A lone phenylalanine, the only aromatic residue in the site, sits on a helix at the antibody-facing surface of UPF0235 protein D5R98_06635 from Desulfonatronovibrio. The binder was an antibody Fv, numbered here sequentially along each chain.

Target sequence: MDFLEKIDDSTWRVRILVQPGAKNSEIQGIQENRLKVRIQARPVEGKANKDLCSFLAQAIGIRKSQLQLEKGLTSRQKSILISGVSEDLRKIFIKKYNHFN

Starting design: VH: EVQLQESGPSLVKPSQTLSLTCSVTGDSGILTSWSWIRKFPGNKLEYMGYILLDGDTQYHPSLKSRISITRDTSKNQHYLQLSSVTTEDTATYYCANKFGEYWGEGTLVTVSA VL: DIVLTQSPATLSVTPGDSVSLSCRASQSVRYFLHWYQQKSHESPRLLIKYASTLVSGIPSRFSGSGSGTDFTLSINSVETEDFGMYFCQQSDGDTFTFGGGTKLEIK

A model of the two together, with the target as the first chain:
């Protein structure tokens, strides 16, 4: 999966396309090999990044501290490291979100 | 369809440990986190805590010394233990997934001498 | 603990009325605020997640709005099956909390 890359047995990279300032927070699906995510936070970069991490952590069932913005601090195209997750959790994450159009 | 069902005693004596089981059916393996919630007389809800798929837990601070949430993924079950109960623990106990999309029917537990 | 204060405690309406229920948080929960309905002898039912997202299968007469500390659940043209308790719940803190509830009852 181009949007989800294994780094090691407990660390994954997810590639994101973020749309801040949306009416509703939601994962819309995969676009251009990125997980497209709408978030309600205004496009003030610090708020959007914080809200994105909080929303993603809740959506996949992990703690916020397991998400680290790696690239794209000021870009809509972001890379986020997910740490401390088992292979079972990754498989559940892929199963849950790999069916979006 | 995902279904959750609580089971356990309906009557527990003060100072004992309340033990409940939540059995999950119909989940295709996409639900990752599980919760226990209780409703007191007077229609007040308390979010007791949750367990993540990896076994990590978060508990309401008022319950932290008395609560344990565990799970057995091979049986599709998760469990609540609440030690040293008092009459103030009388409530209807619900299991749910963390996001509250699916709830059990609830089980009334009365703590009485 | 993040305290959620719901008002009014009781709201008496006639079917067909449109109503708004309030939830106020003691500190910002951003948009991590969810709404539940609980009818007598039933389990809670999730209506709205993340302040404004209508859950699949919930009638479109329900809507949510707000962010930060002030949130509203709106019911456009209340139907007889809508009477019961309504709770808000926040998931921004490590400890999740519920509001005290609003009872929606027939006038």
């Amino acid at each position: 999966m181009d949007f989800l890359e294994k780094i090691d047995d407990s660390t994954w990279r997810v590639r994101i396309l973020v749309q801040p300032g949306a009416k509703n927070s939601e994962i819309q699906g995969i676009q251009e090999n990125r997980l497209k995510v709408r978030i309600q936070a205004r496009p003030v970069e610090g708020k959007a990044n914080k809200d994105l991490c909080s929303f993603l952590a809740q959506a996949i069932g992990i703690r916020k501290s397991q998400l680290q913005l790696e690239k794209g601090l000021t870009s809509r195209q972001k890379s986020i490291l997910i740490s401390g997750v088992s292979e079972d959790l990754r498989k559940i994450f892929i199963k849950k979100y790999n069916h979006f159009n | 369809e995902v279904q959750l069902q609580e089971s356990g005693p309906s009557l527990v004596k003060p100072s004992q440990t309340l033990s409940l089981t939540c059995s999950v059916t119909g989940d295709s393996g996409i639900l990752t986190s599980w919760s226990w919630i209780r409703k007191f007389p007077g229609n007040k809800l308390e979010y007791m805590g949750y367990i993540l798929l990896d076994g990590d837990t978060q508990y309401h601070p008022s319950l932290k010394s008395r609560i344990s949430i565990t799970r057995d993924t091979s049986k599709n079950q998760h469990y609540l233990q609440l030690s040293s109960v008092t009459t103030e623990d009388t409530a209807t106990y619900y299991c749910a997934n963390k996001f509250g999309e699916y709830w059990g029917e609830g089980t009334l537990v009365t703590v009485s001498a | 603990d993040i305290v959620l204060t719901q008002s009014p405690a009781t709201l008496s309406v006639t079917p067909g009325d449109s109503v708004s229920l309030s939830c106020r948080a003691s500190q910002s929960v951003r948009y991590f605020l969810h709404w539940y309905q609980q009818k007598s002898h039933e389990s809670p039912r999730l209506l709205i997640k993340y302040a404004s997202t209508l859950v699949s299968g919930i009638p479109s007469r329900f809507s949510g709005s707000g962010s930060g500390t002030d949130f509203t659940l709106s019911i456009n043209s209340v139907e007889t099956e809508d009477f019961g308790m309504y709770f808000c719940q926040q998931s921004d803190g490590d400890t999740f909390t519920f509001g005290g509830g609003t009872k929606l009852e027939i006038k």

Initially, the light chain covered that phenylalanine, target Phe55, and reached target Ser25 and Gln40. The heavy chain met the target's Ile62–Arg63 loop and the helix bearing Ile92 and Lys95. All structures and outcomes here were computed, and none was confirmed by experiment. Each candidate was made from, and compared with, the best design so far, called the reference.

## Candidate 1

Light-chain F32D was predicted to bind much more weakly. Phe32, in CDR-L1, had rested against target Ser54, Phe55 and Gln58, and the mutant could not be placed reliably. A short, charged aspartate probably made a poor cover for this helix face.

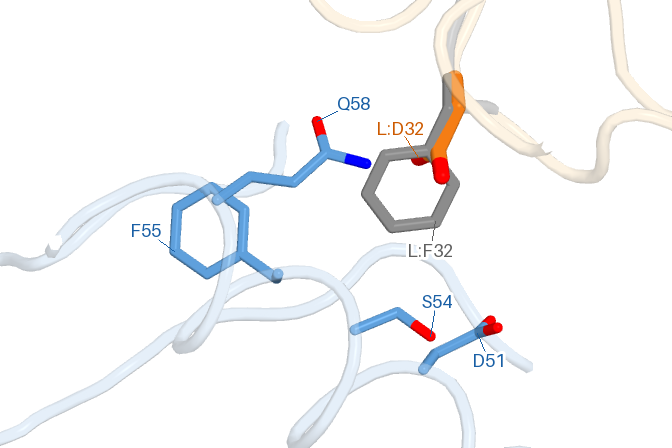
Light-chain F32D overlaid on the reference pose near target Ser54, Phe55 and Gln58, with the old side chain gray, the new one orange and target residues blue. Throughout, dashed lines are the polar contacts of just the one model drawn; some don't hold up in repeat predictions, and the text doesn't count them.

## Candidate 2

Heavy-chain I30Y/T32Y with light-chain F32L gave a poorer predicted binder. The original residues had contacted target Lys95, Ile92 and the Phe55 patch, respectively. No dependable pose emerged, so crowding by the tyrosines could not be distinguished from loss of the light-chain ring.

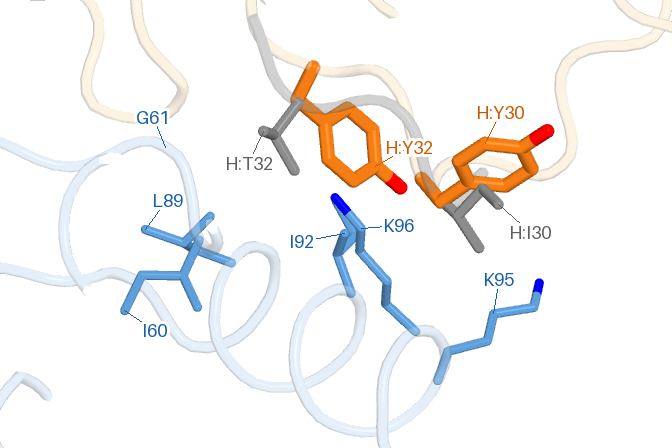
Heavy-chain I30Y/T32Y overlaid on the reference pose near target Ile92, Lys95 and Lys96.

## Candidate 3

Heavy-chain D56E was predicted to be harmless, but brought no gain and was not kept. The longer glutamate lay against target Arg63 without the aspartate's salt bridge, and heavy-chain Thr57 and Gln58 lost their hydrogen bonds to that arginine. Heavy-chain Asp54 took over the salt bridge, perhaps compensating.

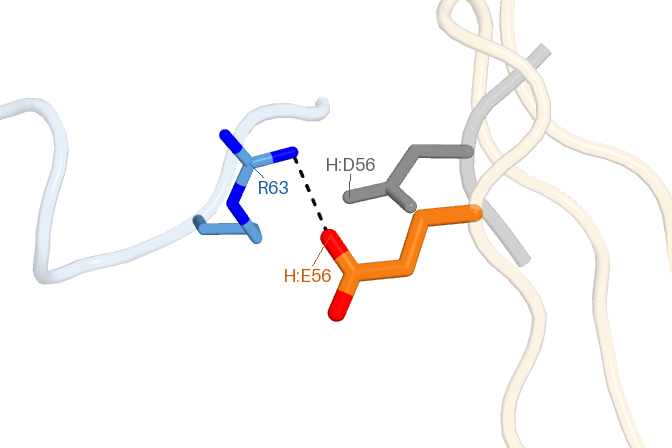
Heavy-chain D56E beside target Arg63.

## Candidate 4

Light-chain Y31F was predicted to bind much more tightly and became the reference. The tyrosine had hydrogen-bonded to target Ser25 while lying against Ser25, Gln40 and Asp51. Phenylalanine gave up the bond, kept those neighbors and also reached target Ile39 and Phe55. Removing the hydroxyl apparently let the ring settle against more hydrophobic surface.

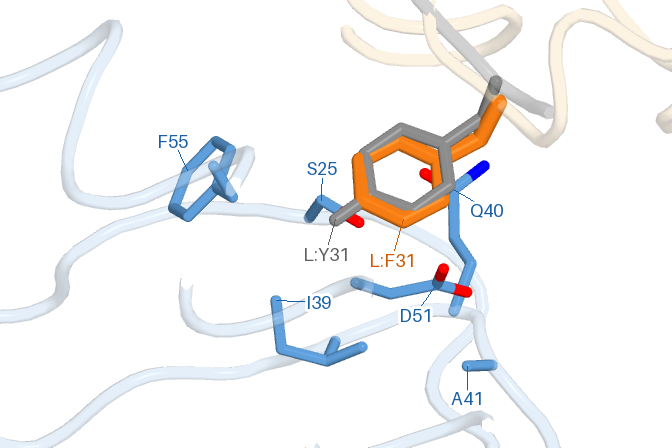
Light-chain Y31F among target Ser25, Ile39, Gln40, Asp51 and Phe55.

## Candidate 5

Light-chain Y50D was computed to be strongly unfavorable. In the reference, this CDR-L2 tyrosine covered part of target Phe55 and made hydrogen bonds to target Gln58 and, through its own backbone, Gln40. The mutant's placement was uncertain, but aspartate presumably lacked the reach and nonpolar surface to replace the ring.

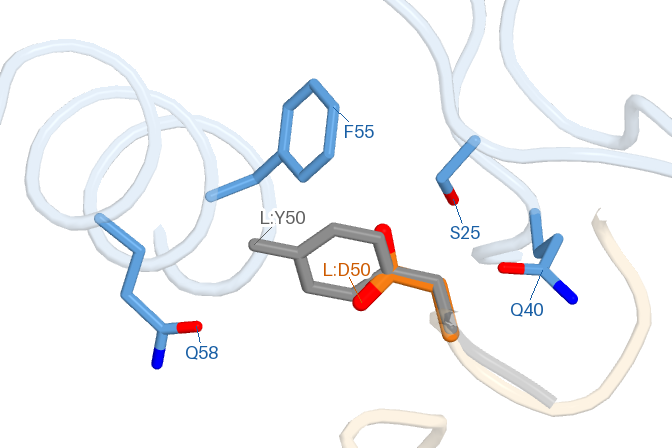
Light-chain Y50D overlaid on the reference pose near target Gln40, Phe55 and Gln58.

## Candidate 6

With light-chain F31P, the design was a far poorer predicted binder. The ring that had spanned target Ser25, Ile39, Gln40, Asp51 and Phe55 was gone, and no trustworthy arrangement was found. Proline may also have distorted CDR-L1.

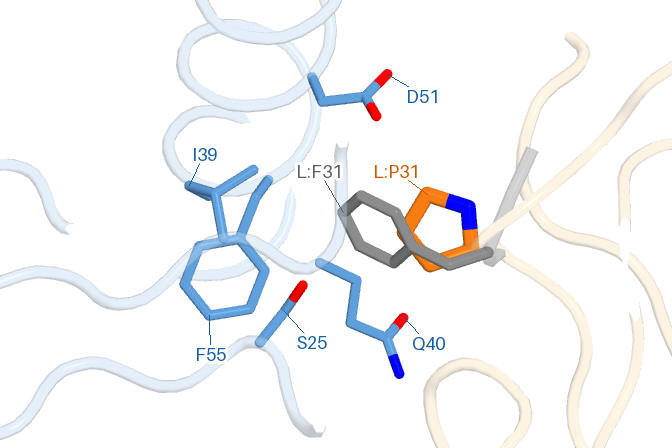
Light-chain F31P with target Ser25, Ile39, Gln40, Asp51 and Phe55.

## Candidate 7

Heavy-chain I30W with light-chain F31H/S52L was predicted to be very harmful. Histidine hydrogen-bonded to target Ser25 and Asp51 but lost Ile39 and Phe55. Leucine traded the serine's hydrogen bonds for contact with target Lys23, while tryptophan touched target Lys96 as well as Lys95. The histidine echoed the earlier tyrosine, suggesting a preference for a nonpolar ring, although no mutation could be blamed alone.

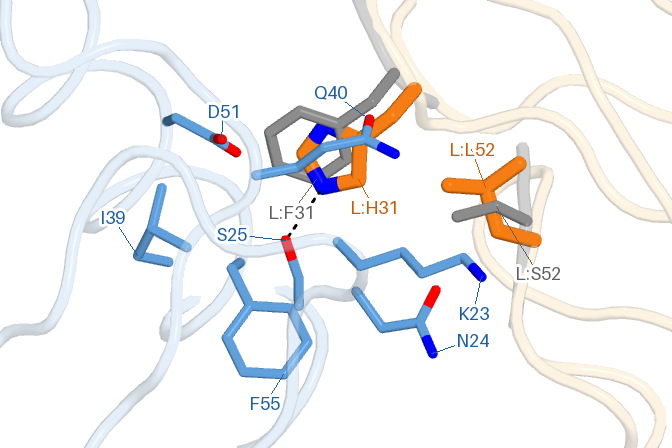
Light-chain F31H/S52L near target Lys23, Ser25, Ile39, Asp51 and Phe55.

## Candidate 8

Light-chain S52G was computed to be neutral, and the reference stood. Serine had hydrogen-bonded to target Asn24, Gln40 and the Lys23 backbone, whereas glycine only grazed Asn24. Such bonds may add little when water can satisfy the same groups.

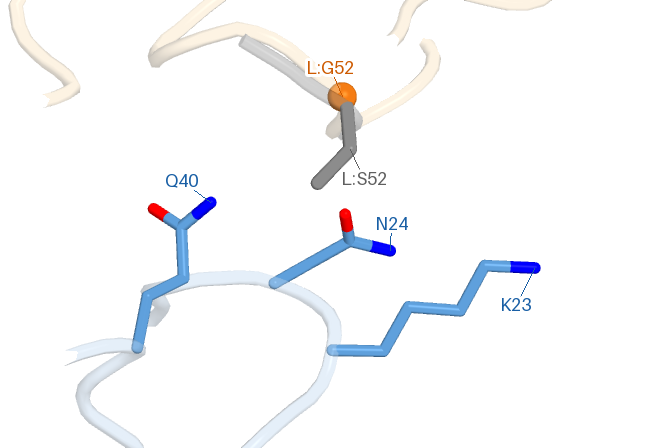
Light-chain S52G beside target Lys23, Asn24 and Gln40.

## Candidate 9

Heavy-chain G29N/S33Q with light-chain F32M was predicted to bind far more weakly. The small heavy-chain residues had just brushed target Ile92 and Gly61, and the mutant had no reliable pose. Added bulk there, or a flexible methionine replacing the ring on target Phe55, could have been responsible.

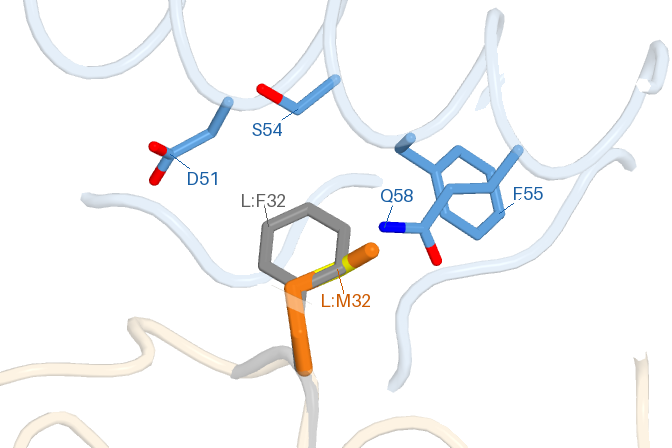
Light-chain F32M overlaid on the reference pose near target Ser54, Phe55 and Gln58.

## Candidate 10

Heavy-chain F99Q made a better predicted binder and was carried forward. In CDR-H3, phenylalanine had leaned on target Gln58, whereas glutamine hydrogen-bonded to that residue's backbone. Heavy-chain Thr32 also gained a bond to the target's Ile60 backbone. Satisfying these backbone groups near the helix end plausibly outweighed the bonds lost from light-chain Tyr50 to target Gln58 and from light-chain Ser52 to target Asn24.

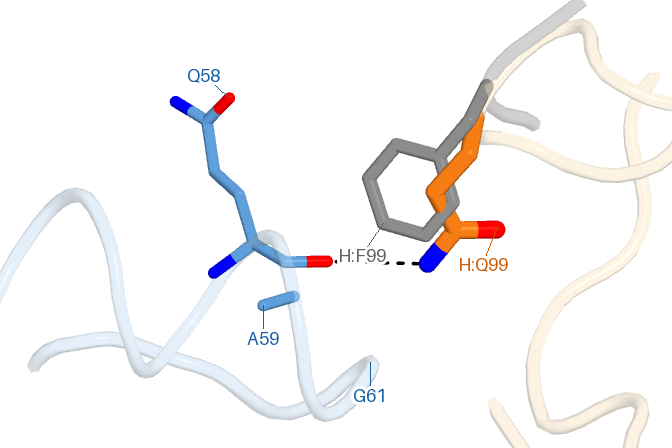
Heavy-chain F99Q near target Gln58, Ala59 and Gly61.

## Candidate 11

Heavy-chain G29L/I30L/L52F left predicted binding about unchanged and was set aside. Heavy-chain Leu29 hardly reached the target, Leu30 lay against target Lys95 and Lys96, and heavy-chain Phe52 spread across target Gly61, Ile62 and Arg63. Nearby, salt bridges to target Lys95 and Arg63 appeared as hydrogen bonds from the heavy-chain backbone disappeared, so gains and losses may have cancelled.

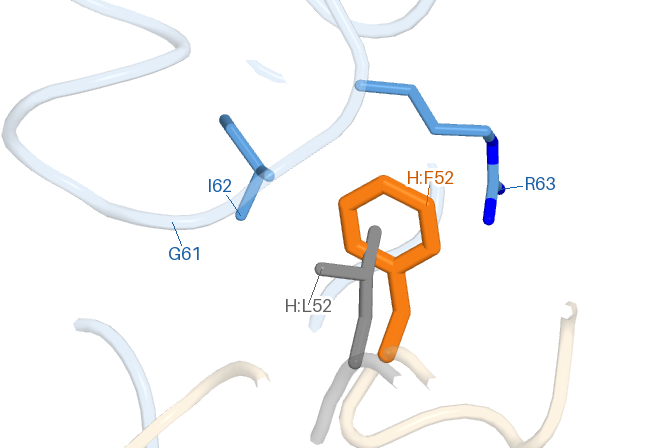
Heavy-chain L52F beside target Gly61, Ile62 and Arg63.

## Candidate 12

Light-chain F32Q was computed to be unfavorable. Glutamine still touched target Ser54 but no longer Phe55 or Gln58. Light-chain Arg30 also lost its bonds to target Asp51 and Ser54, and light-chain Phe31 left target Ser25. The original ring therefore seemed both to cover the helix and to position its loop.

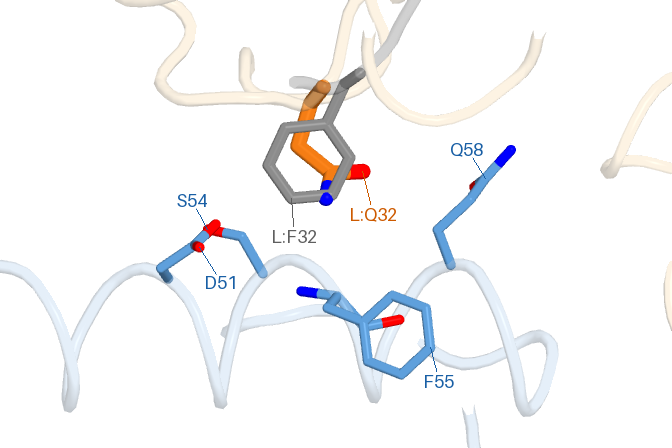
Light-chain F32Q with target Asp51, Ser54, Phe55 and Gln58.

## Candidate 13

Heavy-chain G29L/T32S with light-chain F32Y produced a much poorer predicted binder. The complex was too uncertain to read contacts from. Serine lacks the methyl group of the threonine that had met target Leu89 and Ile92, and tyrosine adds a hydroxyl at the Phe55 patch. Either might have mattered, while G29L had already appeared in a neutral combination.

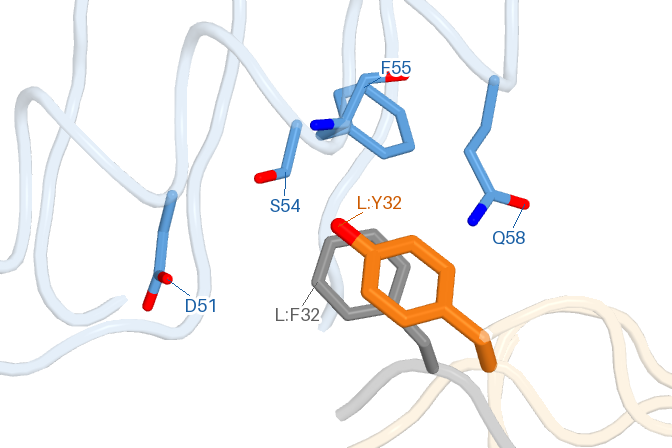
Light-chain F32Y with target Asp51, Ser54, Phe55 and Gln58.

## Candidate 14

Heavy-chain D56T with light-chain R30L/T53N was predicted to be harmful. Leucine lost the arginine's salt bridge to target Asp51 and hydrogen bond to Ser54. Threonine hydrogen-bonded to target Arg63, whose salt bridge passed to heavy-chain Asp54, and asparagine preserved a bond to the target's Ser25 backbone. Losing the light-chain arginine was a plausible cause, but it was never tested alone.

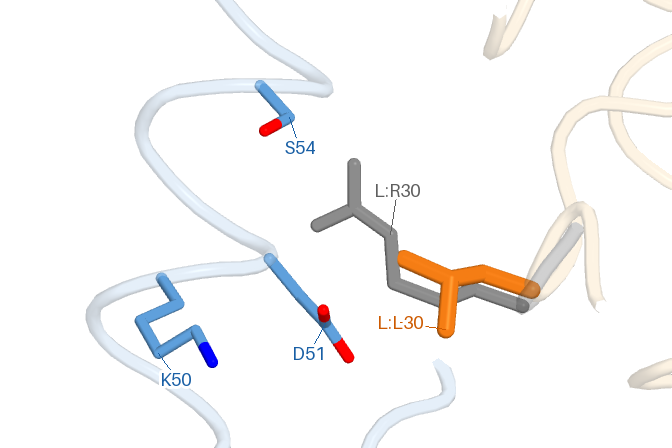
Light-chain R30L near target Lys50, Asp51 and Ser54.

## Candidate 15

Heavy-chain I30L/L31I/K98M was predicted to bind more tightly and became the reference. Where Ile30 had only skimmed the target, leucine lay along target Lys95 and Lys96 and bonded to Lys96 through its own backbone. Methionine reached target Gln58, whereas the lysine it replaced had no steady contact. Heavy-chain Ile31 made no lasting contact, but CDR-H2 gained packing and a backbone hydrogen bond at target Gly61. Broader packing probably helped, though the credit could not be divided.

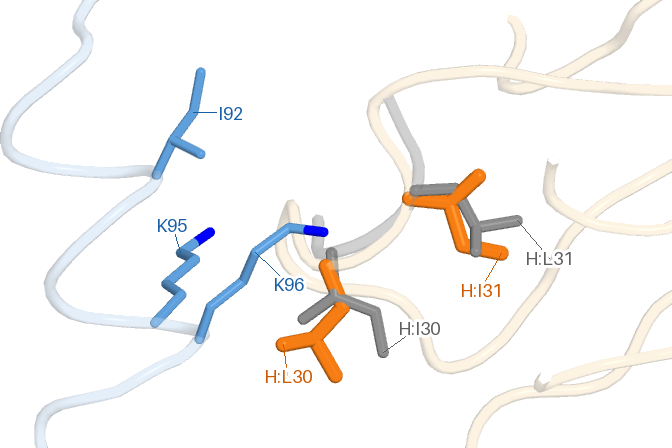
Heavy-chain I30L/L31I near target Ile92, Lys95 and Lys96.

## Candidate 16

Light-chain S52K was predicted to bind about as tightly as the reference and was not adopted. Lysine made only glancing contact with the serine's hydrogen-bond partners, target Lys23, Asn24 and Gln40, while light-chain Thr53 picked up a bond to Asn24. As with glycine, the serine's bonds appeared dispensable.

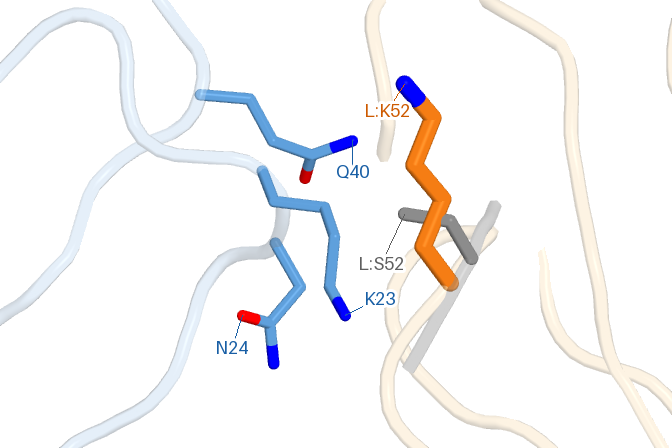
Light-chain S52K beside target Lys23, Asn24 and Gln40.

## The final design and the target's preferences

Candidate 15 was the best overall and a far better predicted binder than the start, with a confidently modelled interface. It carried light-chain Y31F and heavy-chain I30L/L31I/K98M/F99Q.

Final design: VH: EVQLQESGPSLVKPSQTLSLTCSVTGDSGLITSWSWIRKFPGNKLEYMGYILLDGDTQYHPSLKSRISITRDTSKNQHYLQLSSVTTEDTATYYCANMQGEYWGEGTLVTVSA VL: DIVLTQSPATLSVTPGDSVSLSCRASQSVRFFLHWYQQKSHESPRLLIKYASTLVSGIPSRFSGSGSGTDFTLSINSVETEDFGMYFCQQSDGDTFTFGGGTKLEIK

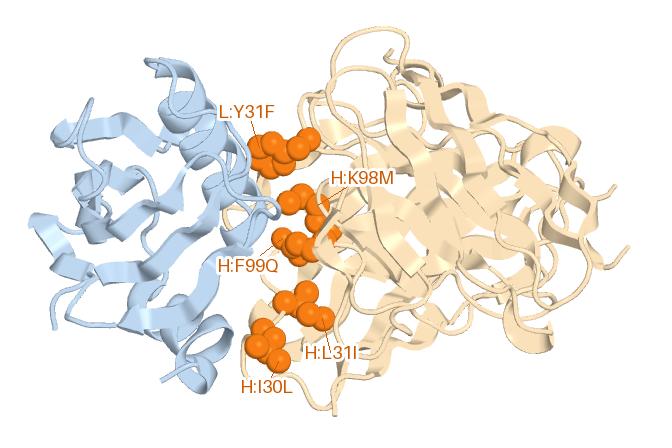
The final complex, with the target pale blue, the binder pale orange and side chains that differ from the start as orange spheres.

Above all, the predictions favored aromatic rings around target Phe55, supplied by light-chain Phe31, Phe32 and Tyr50. At light-chain position 31, a nonpolar ring reaching target Ile39 did better than a hydrogen-bonding one. At heavy-chain position 99, they favored glutamine, which could bond to the target's Gln58 backbone. Support for light-chain Arg30 opposite target Asp51, and for heavy-chain Leu30 and Met98, came only from combined mutations.

Light-chain position 52 tolerated glycine or lysine, and heavy-chain position 56 tolerated glutamate, with an acidic partner still available for target Arg63. The changes to avoid, by these predictions, were aspartate at light-chain 32 or 50 and proline at light-chain 31. More broadly, every candidate that replaced light-chain Phe32, alone or in combination, was predicted to bind more weakly.